The starting design is an antibody Fv that lies against the strands and one helix of a bacterial heavy metal transport/detoxification protein.

Starting design: VH: QVQLQESGPGLVKPSETLSLTCTVSGGIDITYQWSWVRQPPGKGLEWIGYILFGVVTKYNPSLKSRLTISVDMSKSQFSLTLSSATAADTAVYYCARFNVINAEQGFDYWGQGTLVTVSS VL: DIVMTQSPLSLPVTPGEPASISCRSSQSVLYSSGYNFLAWYLQKPGQSPQLLIYLASNRASGVPDRFSGSGSGTDFTLKISRVEAEDVGVYYCMQSLDLPYTFGQGTRLEIK

Target: MARYLLKVPDISCNHCKMRIQKALEEIGEKDFEVKVAEKEVIIDTENIEKVVKKLEEIDYPVEQAIIQ

Predicted starting complex, target first:
């Protein structure tokens, strides 16, 4: 389990946030925050590859990350 | 302890594909940006791109149309191909690990570099 | 692209004297969370670059405390309090806030 700060530059509005939240819930993730102004997804996960692939599938590709 | 080592041909003909492999002792941790940086002789450093999380690739826009970076987890290797090589691609090529863990931001391990010359 | 501009480009120093290298970015490298995504590297003659400073002011492991980094936003400085012969080489600053990552053009430090 690690905490990731994912930079997702295509986040622009609350609709983006809602789509991302739904997608992460669909793959079983529960501990995350979507920050619209910062264009970030903060997530605690055991499977970062699954998270990153899901975000790409819904057209919100991860660009960079900081790992806490 | 991590060690990176570049391998590949030192001479590439114009229009052919430049291909390099970096072998990572101790294995590839997908949480690092496994990166390529180049340096033309006598000149400065240029970031080429990286692979992160095993699947996220990012490329310098100046090279993006010709560039592929990939990883083979089973061999602890990541690779660079640059198609349609020209003399401008002559450089020392470094593989390097970019650390994003604990909010750090830096290339903390580098290979020794390998000179690739693009010439007839 | 964020352009990184170093000065001076050539820095002859007398051993034991201080040295100071400036790096300026064409736009801020300060992220909203308070991080300055600015690093310094030394490339000694015939060697690969080595990390000296990350996040503008943190020394990398094994780097002597005579090296220090400072600055924020667009203006950054690397200082060497007492230059030693082993400090000869080319110093690069680099930003990692935005892609592509970009380096300064380098500052060649030489013993005179």
């Amino acid at each position: 389990m690690a905490r990731y700060l994912l930079k997702v530059p295509d986040i622009s509005c609350n609709h983006c946030k809602m789509r991302i939240q739904k997608a992460l819930e669909e793959i079983g993730e529960k501990d995350f925050e979507v920050k619209v102004a910062e264009k970030e997804v903060i997530i605690d996960t055991e499977n970062i590859e699954k998270v990153v692939k899901k975000l790409e599938e819904i057209d919100y590709p991860v660009e960079q990350a900081i790992i806490q | 302890q991590v060690q990176l080592q570049e391998s590949g041909p030192g001479l590439v003909k114009p229009s052919e594909t430049l291909s390099l492999t970096c072998t990572v002792s101790g294995g590839i941790d997908i949480t690092y940006q496994w990166s390529w940086v180049r340096q033309p002789p006598g000149k400065g450093l240029e970031w080429i791109g990286y692979i992160l999380f095993g699947v996220v690739t990012k490329y310098n826009p100046s090279l993006k149309s010709r560039l592929t970076i990939s990883v083979d987890m089973s061999k602890s290797q990541f690779s660079l191909t640059l198609s349609s090589a020209t003399a401008a691609d002559t450089a020392v090529y470094y593989c390097a690990r970019f650390n994003v863990i604990n909010a750090e931001q830096g290339f903390d391990y580098w290979g020794q570099g390998t000179l690739v010359t693009v010439s007839s | 692209d964020i352009v990184m501009t170093q000065s001076p480009l050539s820095l002859p120093v007398t051993p034991g004297e201080p040295a100071s290298i400036s790096c300026r970015s064409s736009q801020s490298v300060l992220y909203s969370s308070g991080y300055n995504f600015l690093a310094w590297y030394l490339q000694k003659p015939g060697q690969s670059p080595q990390l000296l400073i990350y996040l503008a002011s943190n020394r990398a492991s094994g780097v002597p405390d005579r090296f220090s980094g400072s600055g924020s936003g667009t203006d950054f400085t690397l200082k060497i309090s007492r230059v030693e012969a082993e400090d000869v080489g080319v110093y690069y600053c680099m930003q990692s806030l935005d892609l592509p990552y970009t380096f300064g053009q380098g500052t060649r430090l030489e013993i005179k």

Antibody residues are marked HC (heavy chain) or LC (light chain) and numbered sequentially along each chain; unmarked residues are the target's. All structures and binding changes here are computed, not measured, and reflect how a model rates each predicted interface.

HC Phe53 nestles among Tyr4, Leu6, Ile48, Val52 and Ala65. HC Val100 and HC Asn102 form backbone-to-backbone hydrogen bonds with Ile67, while the light chain reaches Lys7, Glu40, Glu63, Gln64 and Ile66. Each mutant is built on and compared with the template, the best design so far.

What happens with HC T31N + HC V100Q, where both original residues lean on Ile67? The pair is predicted to be very helpful and becomes the template. HC Asn31 keeps Ile67 and adds packing and a hydrogen bond with Tyr4, while HC Gln100 keeps the backbone bond. The amide's reach to Tyr4 may explain the gain, though neither mutation is tested alone.

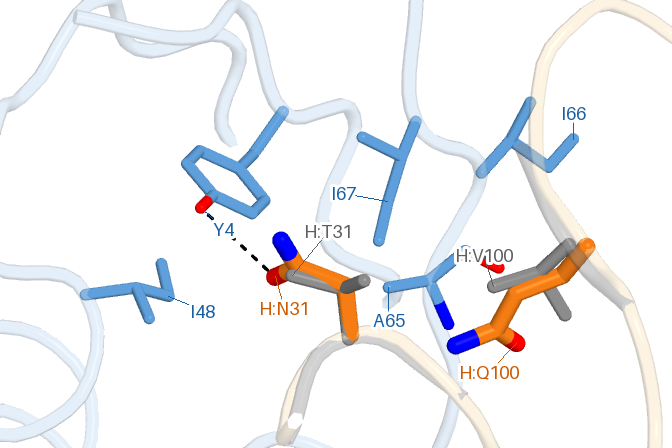
HC T31N + HC V100Q near Tyr4 and Ile67, with old side chains gray, new ones orange and target residues blue. In every panel, a dashed line is a polar contact in that particular model; the text counts only contacts that most of the models share.

LC Leu97 grazes Lys7 and Gln64, and LC Leu99 rests against Glu63 and Gln64, so how does LC L97I + LC L99P fare? It is predicted to be harmful. The isoleucine stays peripheral, and the proline keeps only Gln64. Lost cover over Glu63 may outweigh a new salt bridge between that residue and HC Lys58.

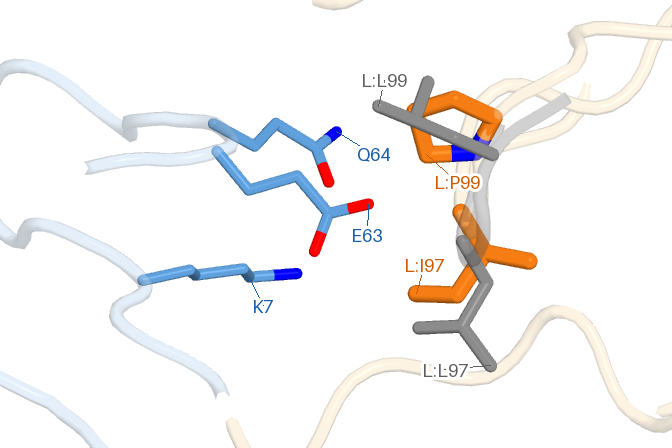
LC L97I + LC L99P beside Lys7, Glu63 and Gln64.

What about HC Q105R + LC L99V, replacing a glutamine that brushes Ile66 and that same leucine over Glu63 and Gln64? This mutant is predicted to be very harmful. HC Arg105 hydrogen-bonds to Gln64, LC Tyr101 loses its own bond there, and LC Val99 makes no lasting contact. Arginine may displace a better partner, and valine seems too short.

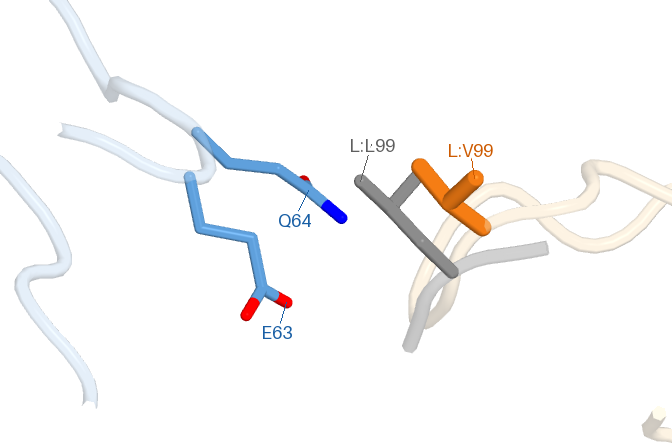
LC L99V beside Glu63 and Gln64.

HC Asn31 holds Tyr4 and Ile67, and HC Gln100 bonds to the Ile67 backbone; what follows from HC N31T + HC Q100N? The prediction is a strongly harmful change. HC Asn100 adds a bond to the Ala65 backbone, but threonine lets go of Tyr4, again suggesting that this contact matters.

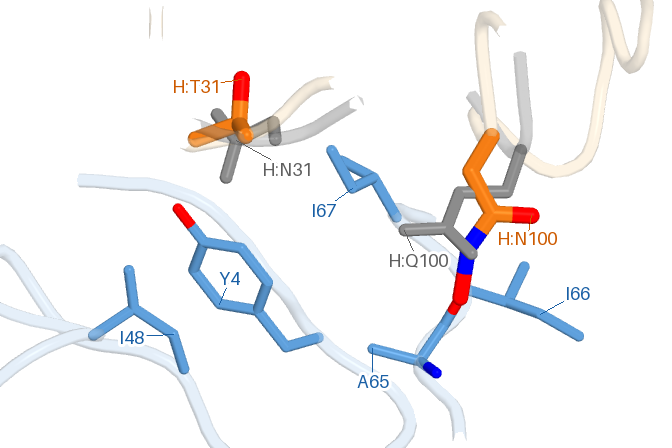
HC N31T + HC Q100N near Tyr4, Ala65 and Ile67.

How about HC Q100P + LC Y31H, altering that backbone partner of Ile67 and a tyrosine that touches Lys7 and Ile66 and bonds to Glu40? Together they are predicted to be very harmful. Proline preserves the backbone bond, but histidine only skims Glu40 and Ile66. The smaller ring probably lacks reach, although proline may also strain its loop.

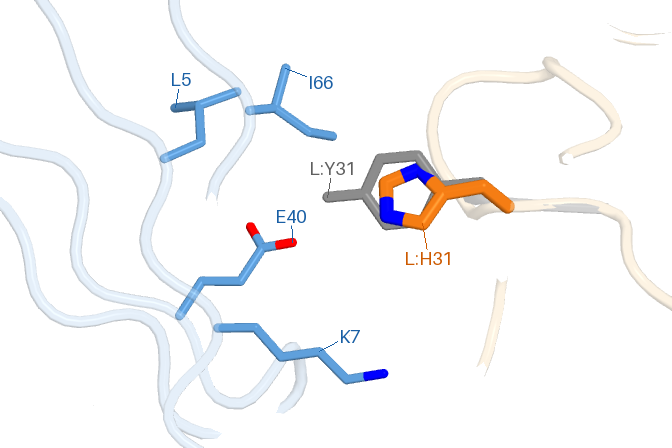
LC Y31H near Lys7, Glu40 and Ile66.

Neither HC Ala103 nor HC Phe107 steadily touches the target, so what does HC A103E + HC F107Y do? It is predicted to be helpful, and both mutations join the template. The new residues make no lasting contact either, so the contacts leave this gain unexplained.

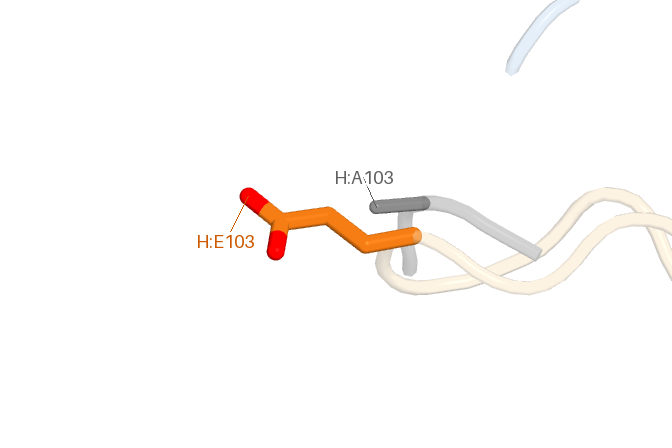
HC A103E, with no target residue close enough to show.

Where does HC F53L + LC L97A lead, changing the ring in the hydrophobic patch and the leucine grazing Lys7 and Gln64? The effect is predicted to be harmful. HC Leu53 retains Tyr4, Ile48 and Val52 but loses Leu6, Ala65 and Ile67, while LC Ala97 just brushes Gln64. Leucine probably underfills the patch.

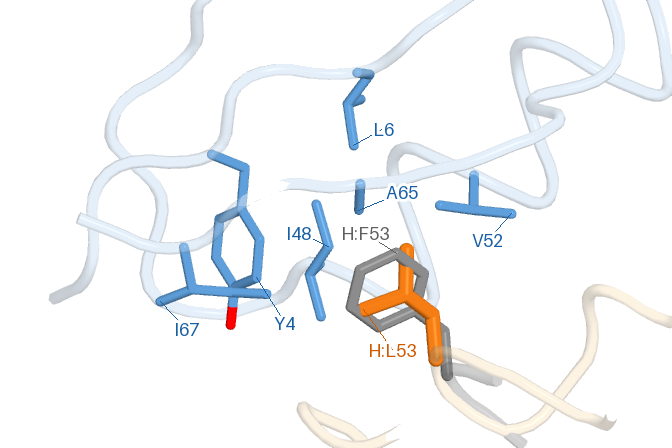
HC F53L among Tyr4, Leu6, Ile48, Val52 and Ala65.

With HC Lys58 against Glu63 and HC Ile101 against Ile67, what should we expect of HC K58I + HC I101Y? This pair is predicted to be helpful and is carried forward. Both positions keep their partners, while HC Gln100 gains packing with Ile67 and HC Asn102 with Ile66. The loop may settle more snugly along the strand, though either mutation could be responsible.

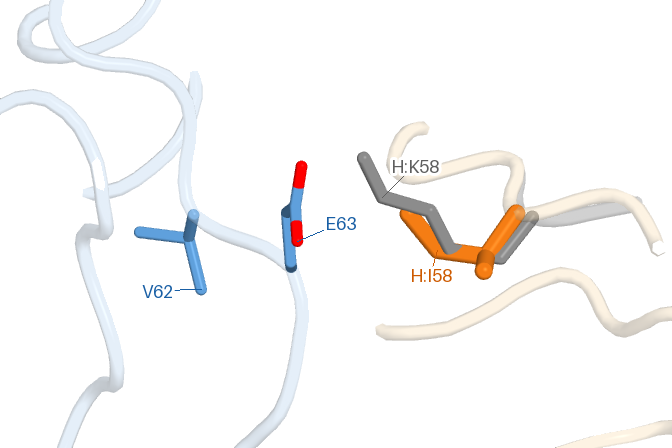
HC K58I beside Val62 and Glu63.

What if HC N31L + HC I58K replaces the asparagine bonded to Tyr4 and the isoleucine against Glu63? That is predicted to be harmful. Lysine still meets Glu63, and leucine touches Tyr4 and Ile67 but cannot supply the side-chain hydrogen bond. Losing that bond is a plausible cost, as is undoing the earlier HC K58I.

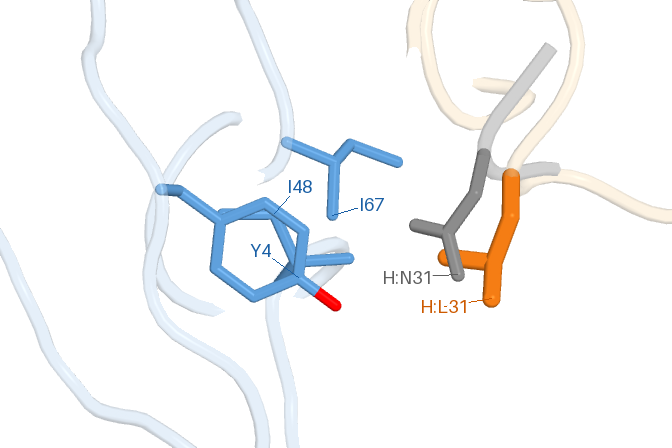
HC N31L near Tyr4, Ile48 and Ile67.

HC Tyr50 bonds to the Glu63 backbone and HC Phe53 occupies the hydrophobic patch, so how does HC Y50N + HC F53Y compare? It is predicted to be severely harmful. HC Asn50 loses steady contact, and HC Tyr53 keeps only Ile48 and Val52. Asparagine is probably too short, and the added hydroxyl may suit the oily patch poorly.

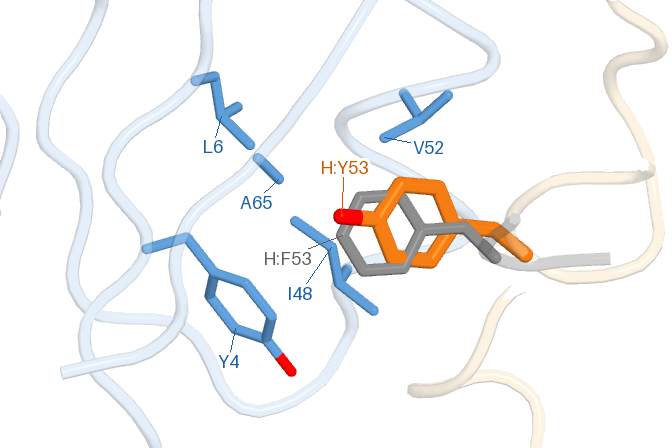
HC F53Y among Tyr4, Leu6, Ile48, Val52 and Ala65.

And LC Y31N + LC Y101D, at the tyrosines bonded to Glu40 and Gln64, respectively? Here the predicted effect is harmful. LC Asn31 merely grazes Ile66, and LC Asp101 has no steady partner. Both can form hydrogen bonds, but apparently neither spans the distance a tyrosine does.

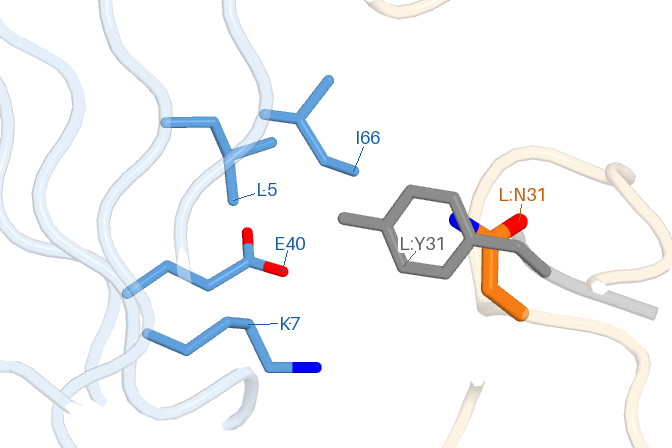
LC Y31N near Lys7, Glu40 and Ile66.

What comes of HC N31D + HC Q100K, where asparagine holds Tyr4 and Ile67 and glutamine lies against Ala65 and Ile67? The charged pair is predicted to be harmful. Aspartate keeps the same contacts; lysine keeps the backbone bond but trades its packing for a hydrogen bond to Gln64. Lost packing, or the cost of partly burying charges, may be the reason.

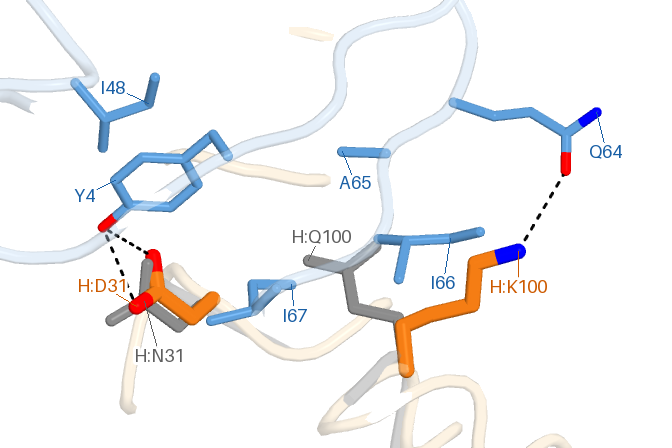
HC N31D + HC Q100K near Tyr4, Gln64, Ala65 and Ile67.

HC Ile30 lightly touches Ile48, and HC Tyr50 bonds to the Glu63 backbone; what does HC I30L + HC Y50W bring? A very harmful change is predicted. Leucine only brushes Glu49, and tryptophan skims Glu63 and Gln64 without the bond. The bigger ring seemingly cannot replace a well-placed hydroxyl.

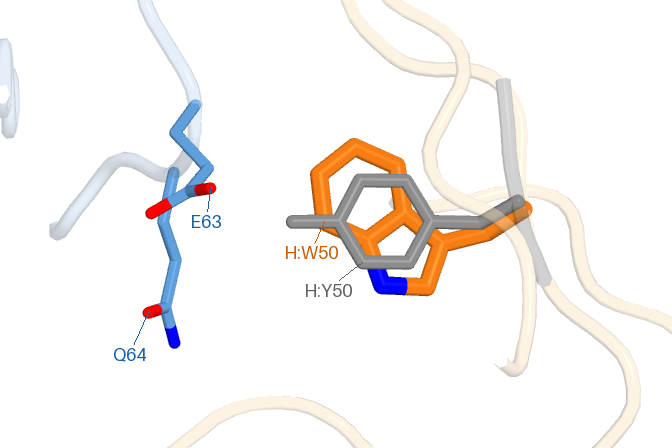
HC Y50W beside Glu63 and Gln64.

How does the interface take HC F53W + HC Q100H, at the ring in the hydrophobic patch and the glutamine on Ala65 and Ile67? The combination is predicted to be very harmful. The antibody shifts, tryptophan keeps only Val52 and Ala65, histidine has no stable contact, and HC Asn31 loses Tyr4 and Ile67. Tryptophan may be too bulky, though histidine could also drive the movement.

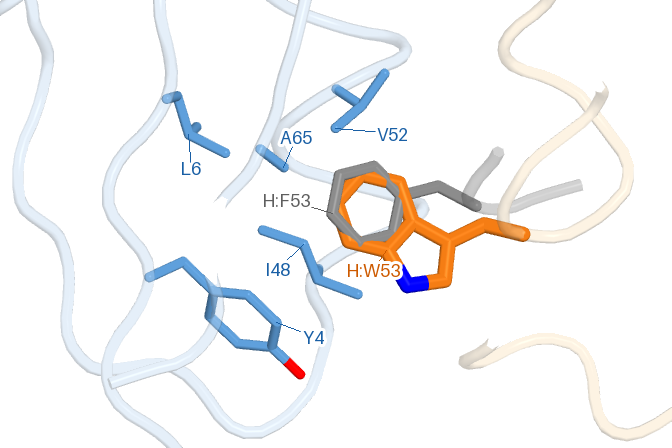
HC F53W among Tyr4, Leu6, Ile48, Val52 and Ala65.

What of HC Y50F + HC Y101R, at the tyrosines that bond to the Glu63 backbone and rest on Ile67? This mutant is predicted to be harmful. Arginine still lies against Ile67, but phenylalanine, lacking the hydroxyl, scarcely reaches Glu63. Every replacement of HC Tyr50 loses that bond, which suggests it matters, although each comes with a second mutation.

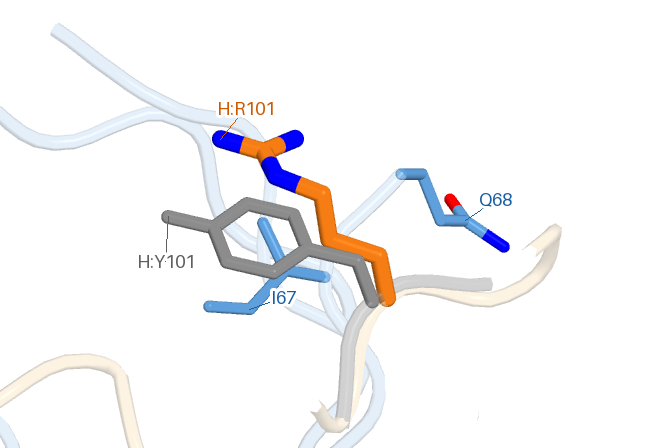
HC Y101R beside Ile67 and Gln68.

The best design overall is therefore the template carrying HC T31N + HC K58I + HC V100Q + HC I101Y + HC A103E + HC F107Y, with the light chain unchanged. Its predicted binding is far better than the starting design's, and its interface is modelled with confidence.

Final design: VH: QVQLQESGPGLVKPSETLSLTCTVSGGIDINYQWSWVRQPPGKGLEWIGYILFGVVTIYNPSLKSRLTISVDMSKSQFSLTLSSATAADTAVYYCARFNQYNEEQGYDYWGQGTLVTVSS VL: DIVMTQSPLSLPVTPGEPASISCRSSQSVLYSSGYNFLAWYLQKPGQSPQLLIYLASNRASGVPDRFSGSGSGTDFTLKISRVEAEDVGVYYCMQSLDLPYTFGQGTRLEIK

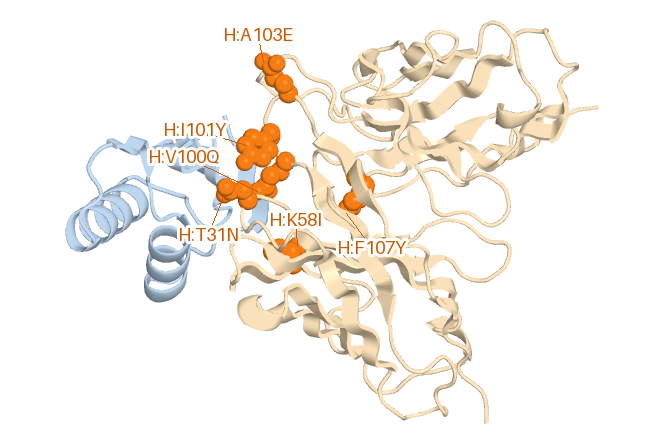
The final complex, with the target pale blue, the antibody pale orange and side chains that differ from the start as orange spheres.

So what does this target want from a binder? Bearing in mind that the mutations come in pairs, the predictions favor phenylalanine at HC 53 for the hydrophobic patch, asparagine at HC 31 for Tyr4, and glutamine at HC 100, in a loop whose backbone pairs with Ile67. They favor tyrosines at HC 50, LC 31 and LC 101, long enough to hydrogen-bond to the Glu63 backbone, Glu40 and Gln64, respectively, and leucine at LC 99 over Glu63 and Gln64. HC Ile58 with HC Tyr101 is preferred, as is HC Glu103 with HC Tyr107 away from direct contact. The predictions argue against resizing the HC 53 side chain or making it polar, replacing the hydrogen-bonding tyrosines, shortening LC 99, or placing charges at HC 31 and HC 100 together.